# A nanobody against a Paraburkholderia tropica response regulator

The nanobody covers a surface of this response regulator made of a strand, the helices on either side and the loops that join them. Leucines and an isoleucine lie among charged side chains there.

Target sequence: MPRVLVVDDLAAARQAIVALLALEGFDVRAAASGPEAVDLVREWPPHVVVLDVTMPEHDGFAVAAVLRGLRSTAEAVIVATTGYDIDELKAKGPLENFDALFLKGEDGALLTTLIRTAIVQKGEAA

Starting nanobody: QVQLVESGGGLVQPGGSLRLSCAASGFTISTYLMGWYRQAPGKQRELVARFLLGGPAKYADSVKGRFTISGDNAKNTVYLQMNSLKPEDTAVYYCNAINLLLLDAGGGFDYWGQGTQVTVSS

Co-folded model of the target and the binder:
Amino acid sequence: MPRVLVVDDLAAARQAIVALLALEGFDVRAAASGPEAVDLVREWPPHVVVLDVTMPEHDGFAVAAVLRGLRSTAEAVIVATTGYDIDELKAKGPLENFDALFLKGEDGALLTTLIRTAIVQKGEAA
Amino acid sequence: QVQLVESGGGLVQPGGSLRLSCAASGFTISTYLMGWYRQAPGKQRELVARFLLGGPAKYADSVKGRFTISGDNAKNTVYLQMNSLKPEDTAVYYCNAINLLLLDAGGGFDYWGQGTQVTVSS
Repeated sequence: MPRVLVVDDLAAARQAIVALLALEGFDVRAAASGPEAVDLVREWPPHVVVLDVTMPEHDGFAVAAVLRGLRSTAEAVIVATTGYDIDELKAKGPLENFDALFLKGEDGALLTTLIRTAIVQKGEAA
Repeated sequence: QVQLVESGGGLVQPGGSLRLSCAASGFTISTYLMGWYRQAPGKQRELVARFLLGGPAKYADSVKGRFTISGDNAKNTVYLQMNSLKPEDTAVYYCNAINLLLLDAGGGFDYWGQGTQVTVSS
């Protein structure tokens, strides 16, 4: 059962994603901030991190970079979630630390598909 | 390299139909979020429809029930079937491809075609 950490400071979005992924058979935990996420992954290394890049108090791009520097999450699939359109997203920061992109407002089944596909592709590329 | 080539635009009367095509090369459409956007004179470009092939499609409210996005993986082509066309649908229609699986983006992940003009004359 893949372990998925959901990082989103907006409680409604966080809860919706957790519920979706739990129904799909993932072992899901959540963090409301970057610092909370970093603390959690030390003792519970996730296979997947679903990370909101629009958090106002923490730069999700910076959080992804930190996670890539930690042994517990260096090889994790990191999915960026965003409410930005693509042009806005490009202006906010580099996408190099992410494996996949989920646009908020899309059907939740797309997120599940992205996670499963990204796990396979990352294993093949490694 | 990645290319998107739109075709099928033209002049049509209100109530008419058109089918736009977007032929893709350099990637497989089944792995990209494929979409159609449009830009009318003096307006910002807006989403019309998008989907991952085989999944549910998202439509702008103004076209829901009238437009259908679809794809043919064998032809690597995405379509927009536009029925019950209105003057308000007059715009340049652009095909868009987003590689949501950034693992092998190869320097880019967001691609656009050159656009095809659709004109619905009153």

All structures and binding outcomes here come from computation, not measurement. Numbering runs sequentially along each chain, without an antibody scheme. Residues belong to the nanobody unless marked as the target's. Each mutant is built on the best design so far, called the reference, and compared with it.

## CDR2 and CDR3 against the helices

Problem: What do Gly55Asp in CDR2 and Phe109Tyr in CDR3 do to the starting design?

Solution: Predicted binding is essentially unchanged, so the reference stays. Neither glycine nor aspartate at 55 makes a lasting contact. Tyr109 keeps an aromatic ring against target Ile86, Lys90 and Leu95.

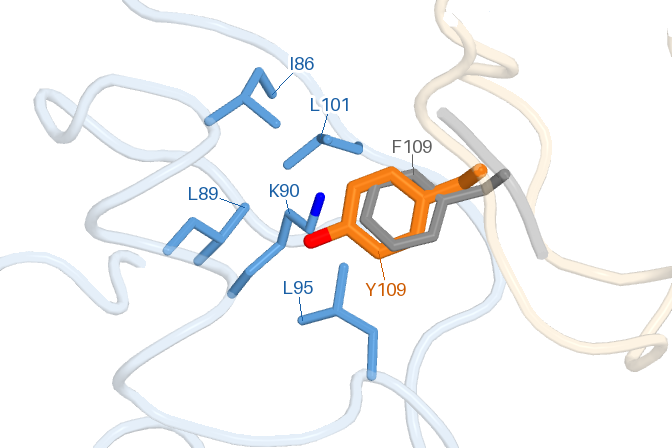
Phe109Tyr near target Ile86, Lys90 and Leu95, with the old side chain gray, the new one orange and target residues blue. In every panel, a dashed line is a polar contact in that particular model; some don't hold up in repeat predictions, and the text doesn't count them.

Problem: How does Pro56Asn in CDR2 fare with Leu101Pro in CDR3?

Solution: The pair is predicted to be very damaging, and no reliable complex emerges. Pro56 rests on target Asp107, and Leu101 on target Leu114, Thr117 and Ala118. Proline at 101 may distort the backbone between two residues that hydrogen-bond to the target.

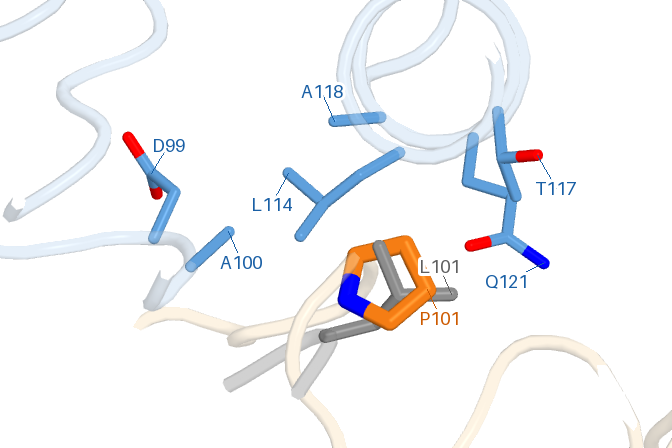
Leu101Pro near target Leu114, Thr117 and Ala118.

Problem: What if two leucines become serines, Leu52Ser in CDR2 and Leu101Ser?

Solution: The mutations are predicted to be tolerated, without a gain. Ser52 trades packing on target Leu110 for a hydrogen bond to target Glu106, while Ser101 only grazes the target. The new bond may offset lost packing.

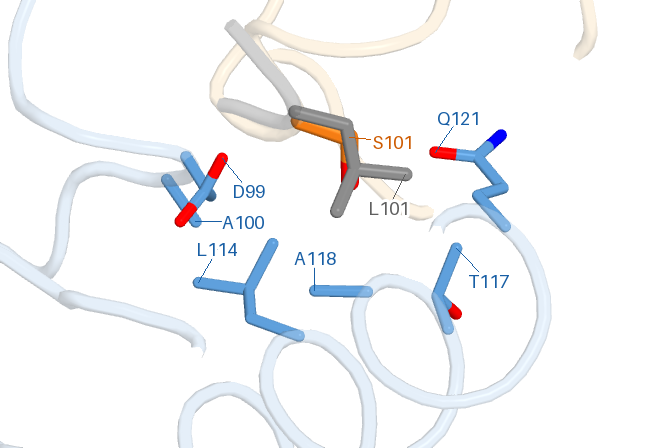
Leu101Ser near target Asp99, Ala100, Leu114 and Thr117.

Problem: What follows from Thr31Asp in CDR1 with Leu52Tyr?

Solution: Predicted binding is stronger, and this mutant becomes the reference. Position 31 has no steady contact either way. Tyr52 lies on target Leu110, as leucine does. Its broader ring may cover that residue better, but the contacts do not explain the gain.

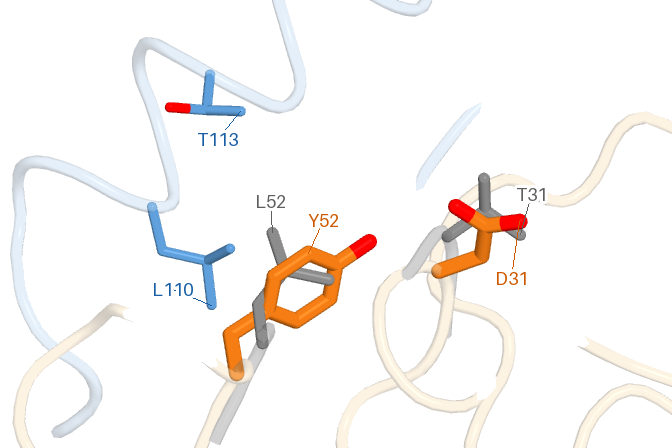
Leu52Tyr and Thr31Asp, with target Leu110 and Thr113.

Problem: How does CDR3 respond to Leu103Asp and Phe109Val?

Solution: Predicted binding is about the same. Position 103 gives up its contact with target Asp99. Val109 no longer reaches target Lys90 but keeps target Ile86 and Leu95, suggesting that a smaller nonpolar group can serve.

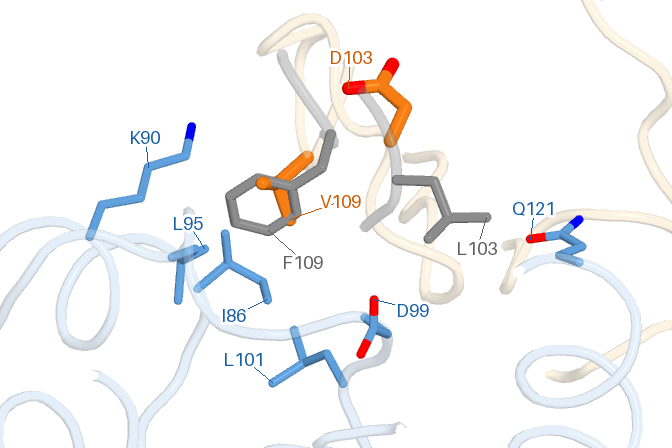
Phe109Val and Leu103Asp, with target Ile86, Lys90, Leu95 and Asp99.

## The acidic loop and the strand

Problem: What happens with Leu33Asn in CDR1 and Arg50Glu in CDR2?

Solution: The predicted effect is strongly negative, with no dependable placement of the nanobody. In the reference, Leu33 brushes target Leu103 and Glu106, and Arg50 forms a salt bridge with that glutamate. Glu50 would probably turn attraction into repulsion.

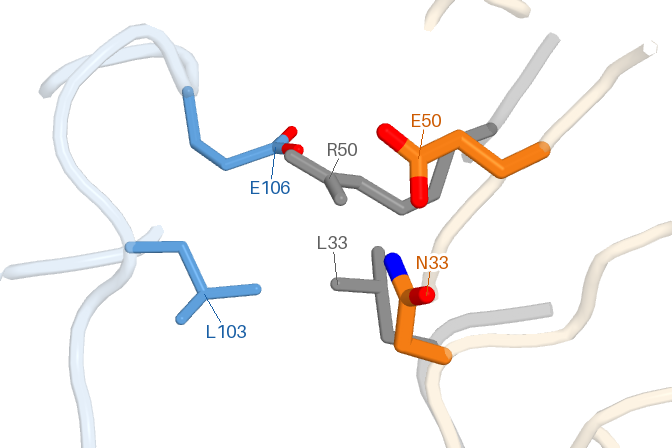
Arg50Glu and Leu33Asn near target Leu103 and Glu106.

Problem: What comes of Leu100Phe and Asp110Asn, both in CDR3?

Solution: Predicted binding is far weaker, and the binding position becomes uncertain. Leu100 makes a backbone hydrogen bond to target Leu101 and nestles among target Leu101, Leu110 and Leu114, where a ring may not fit. Asn110 lacks the charge for Asp110's salt bridge to target Lys90. Either change could be responsible.

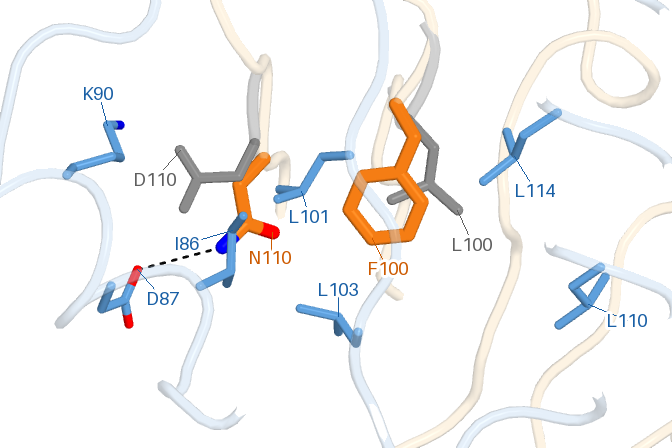
Leu100Phe and Asp110Asn, with target Lys90, Leu101, Leu110 and Leu114.

Problem: What do the neighboring CDR3 mutations Leu101Met and Leu102Tyr do?

Solution: Predicted binding is reduced. Met101 keeps leucine's contacts and adds target Ala100. Leu102 lies along target Phe98 to Leu101, with a backbone hydrogen bond to target Asp99, whereas Tyr102 merely skims that aspartate. This loss is the likelier cause.

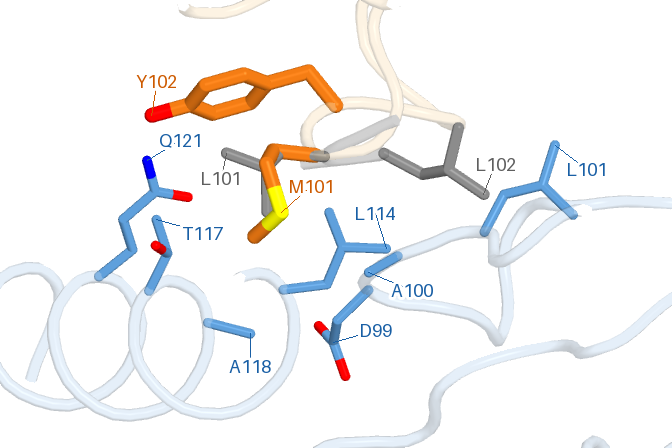
Leu101Met and Leu102Tyr, with target Asp99, Ala100, Leu101 and Leu114.

Problem: How do Arg50Lys and Phe109Trp compare with the reference?

Solution: Predicted binding is weaker. Lys50 retains the salt bridge to target Glu106, and Trp109 adds target Leu101 to phenylalanine's partners. The contacts offer no clear reason for the decline.

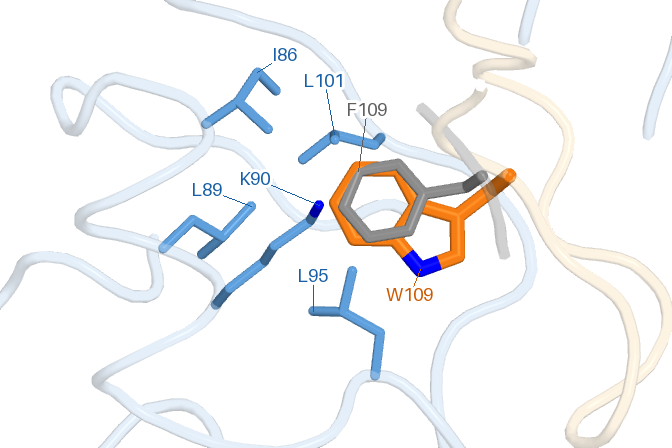
Phe109Trp near target Ile86, Lys90, Leu95 and Leu101.

Problem: What is the effect of Tyr52Asp with Leu102Phe?

Solution: This mutant is predicted to be severely damaging to binding and yields no credible complex. Asp52 would replace a ring with a charge beside the nonpolar target Leu110. Phe102 may be too bulky for leucine's place along the strand.

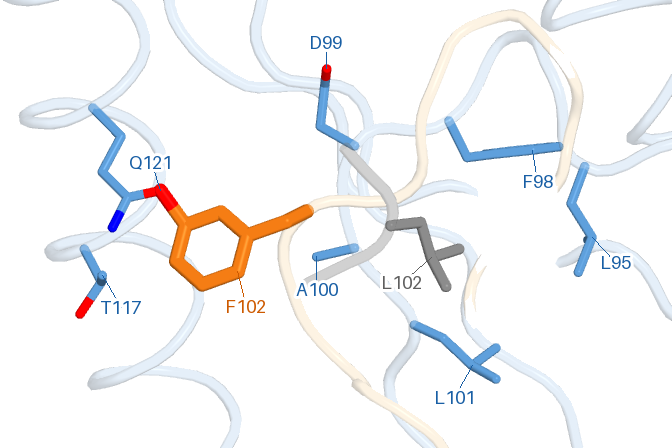
Leu102Phe near target Leu95, Phe98, Asp99, Ala100 and Leu101.

## The flanks of the strand

Problem: What does Gly55Tyr do alongside Phe109Tyr?

Solution: Predicted binding is improved, making this the new reference. Where glycine has no steady partner, Tyr55 lies against target Asp107, Ala109 and Leu110 and hydrogen-bonds to target Thr113. Tyr109 keeps target Ile86 and Leu95, exchanging target Lys90 for Leu101. Since Phe109Tyr brings no gain with Asp55, Tyr55 is the probable source.

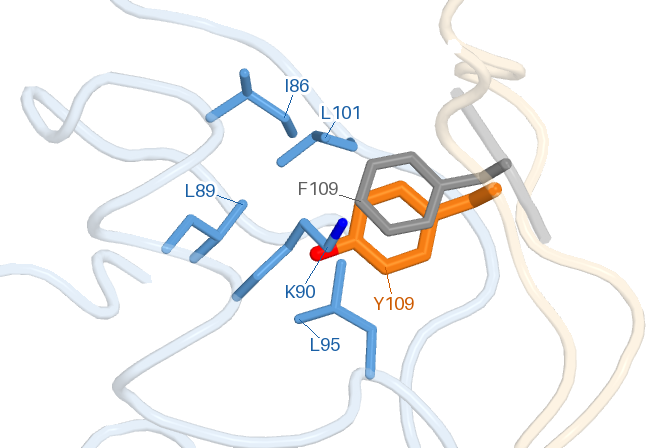
Phe109Tyr near target Ile86, Lys90, Leu95 and Leu101.

Problem: What results from Tyr52Leu and Leu100Lys?

Solution: Predicted binding is greatly reduced. Leu52 still touches target Leu110. Lys100 keeps the backbone bond but abandons packing on target Leu101 and Leu114 for a salt bridge with target Glu106. Arg50 loses its bridge to that glutamate, and framework Arg45 loses one to target Asp87. The new charge seems to disrupt more than it supplies.

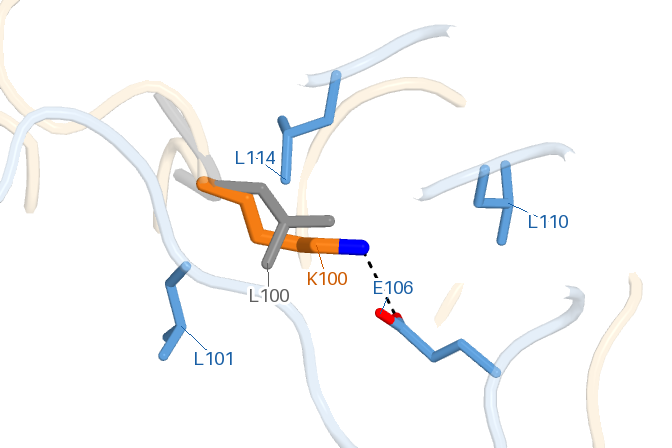
Leu100Lys near target Leu101, Glu106, Leu110 and Leu114.

Problem: How does CDR3 take Leu102Asn with Leu103Ile?

Solution: The predicted effect is negative. Asn102 loses leucine's packing and its backbone bond to target Asp99. Position 103, previously marginal, now meets target Leu95, Ala100 and Leu101. The loop apparently shifts, with isoleucine only partly filling the vacancy.

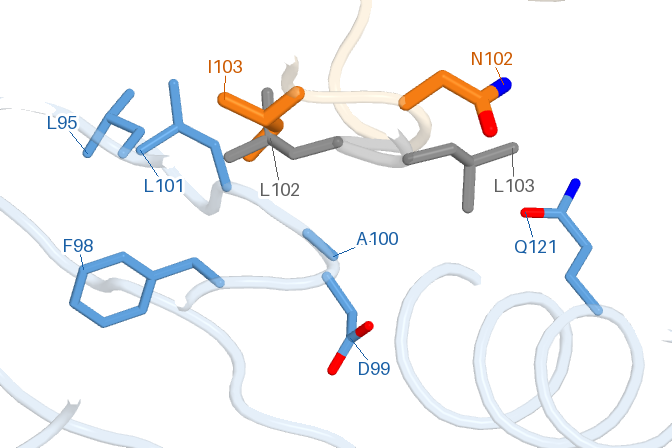
Leu102Asn and Leu103Ile, with target Leu95, Asp99, Ala100 and Leu101.

Problem: What happens when Arg50Asn joins Tyr109Lys?

Solution: Predicted binding is much weaker. Asn50 offers target Glu106 a hydrogen bond in place of a salt bridge. Lys109 leaves target Ile86, Leu95 and Leu101 and only brushes target Lys90, a like charge. Arg45's salt bridge also disappears, and new contacts elsewhere seem unable to compensate.

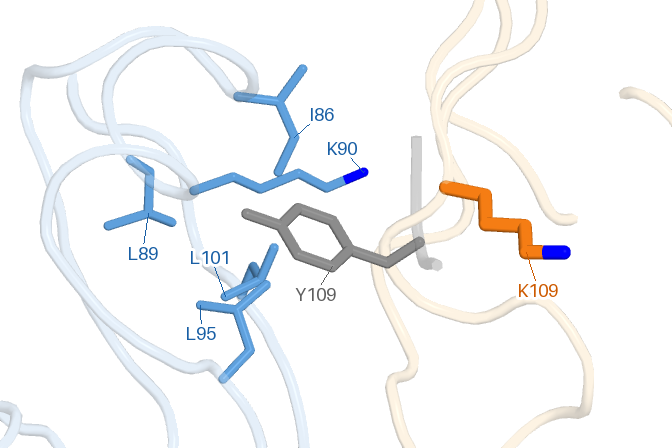
Tyr109Lys near target Ile86, Lys90, Leu95 and Leu101.

## The CDR2 rim and the CDR3 tip

Problem: What do Pro56Lys and Leu102Met bring?

Solution: Both together are predicted to be tolerated, and the reference stands. Lys56 stays against target Asp107 and adds a hydrogen bond involving the backbone. Met102 loses the bond to target Asp99 but still covers target Leu95 and Leu101, perhaps because it is flexible and nonpolar.

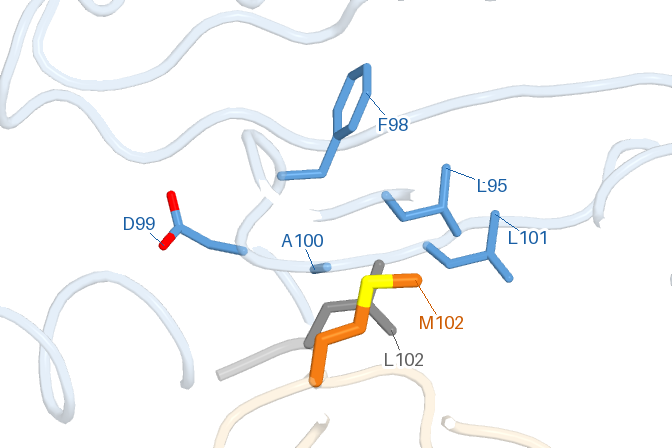
Leu102Met near target Leu95, Asp99 and Leu101.

Problem: How does Tyr55Met fare with Leu102Tyr?

Solution: The pair is predicted to be damaging. Met55 retains only target Leu110 and loses the hydrogen bond to target Thr113. Tyr102 has no lasting contact, again suggesting that a ring fits poorly there.

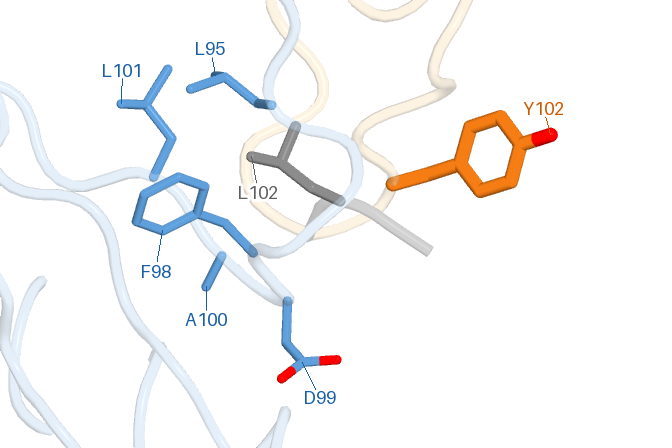
Leu102Tyr near target Leu95, Phe98, Asp99, Ala100 and Leu101.

Problem: What follows from Lys58Leu in CDR2 and Leu101Ile?

Solution: The mutations are predicted to be advantageous, and this mutant becomes the reference. Lys58 grazes target Lys104 and Glu106, while Leu58 grazes target Gly105 and Glu106. Ile101 keeps target Leu114 and Thr117, and Leu33 gains packing on target Glu106. Removing a positive charge near target Lys104 may help, but these small shifts leave the cause open.

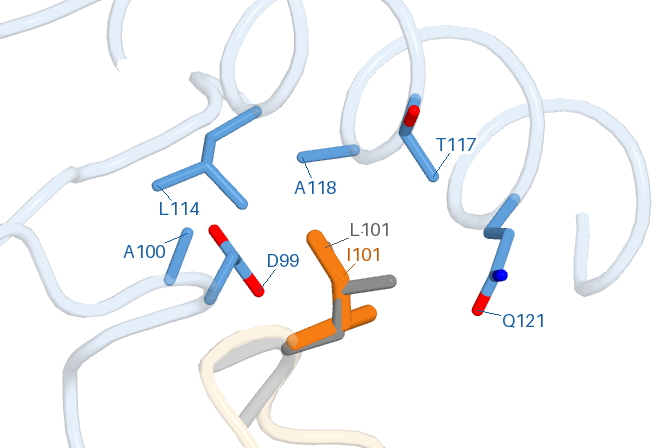
Leu101Ile near target Leu114, Thr117 and Ala118.

## The whole interface

The best design carries Thr31Asp, Leu52Tyr, Gly55Tyr, Lys58Leu, Leu101Ile and Phe109Tyr. Its predicted binding is far stronger than the starting design's, and its interface is modelled with confidence.

Final nanobody: QVQLVESGGGLVQPGGSLRLSCAASGFTISDYLMGWYRQAPGKQRELVARFYLGYPALYADSVKGRFTISGDNAKNTVYLQMNSLKPEDTAVYYCNAINLILLDAGGGYDYWGQGTQVTVSS

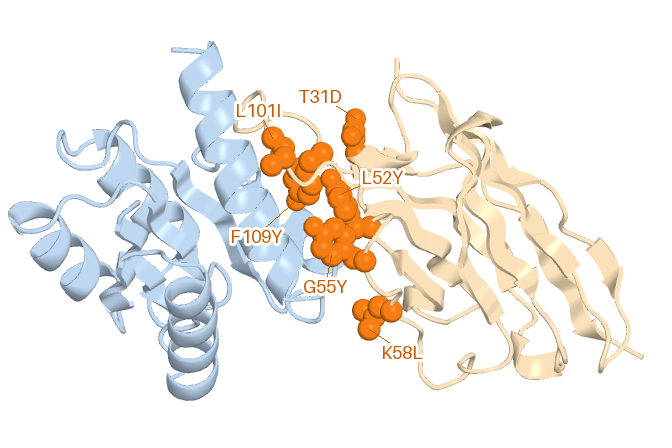
The final complex, with the target pale blue, the nanobody pale orange and side chains that differ from the start as orange spheres.

Because the mutations come in pairs, preferences at single positions are inferences. The predictions favor a CDR3 whose backbone bonds to target Asp99 and Leu101, with leucine at 100 and leucine or methionine at 102. Isoleucine suits 101, against target Leu114 and Thr117, while 103 is more forgiving. Position 109 takes tyrosine, phenylalanine or valine over target Ile86 and Leu95.

In CDR2, they favor tyrosines at 52 and 55 around target Leu110, the latter hydrogen-bonding to target Thr113, and they accommodate leucine at 58. Three salt bridges complete the modelled interface: Arg50 with target Glu106, Arg45 with target Asp87, and Asp110 with target Lys90.

The predictions argue against replacing Arg50, and against lysine or phenylalanine at 100, proline at 101, rings or asparagine at 102, aspartate at 52, and lysine or tryptophan at 109.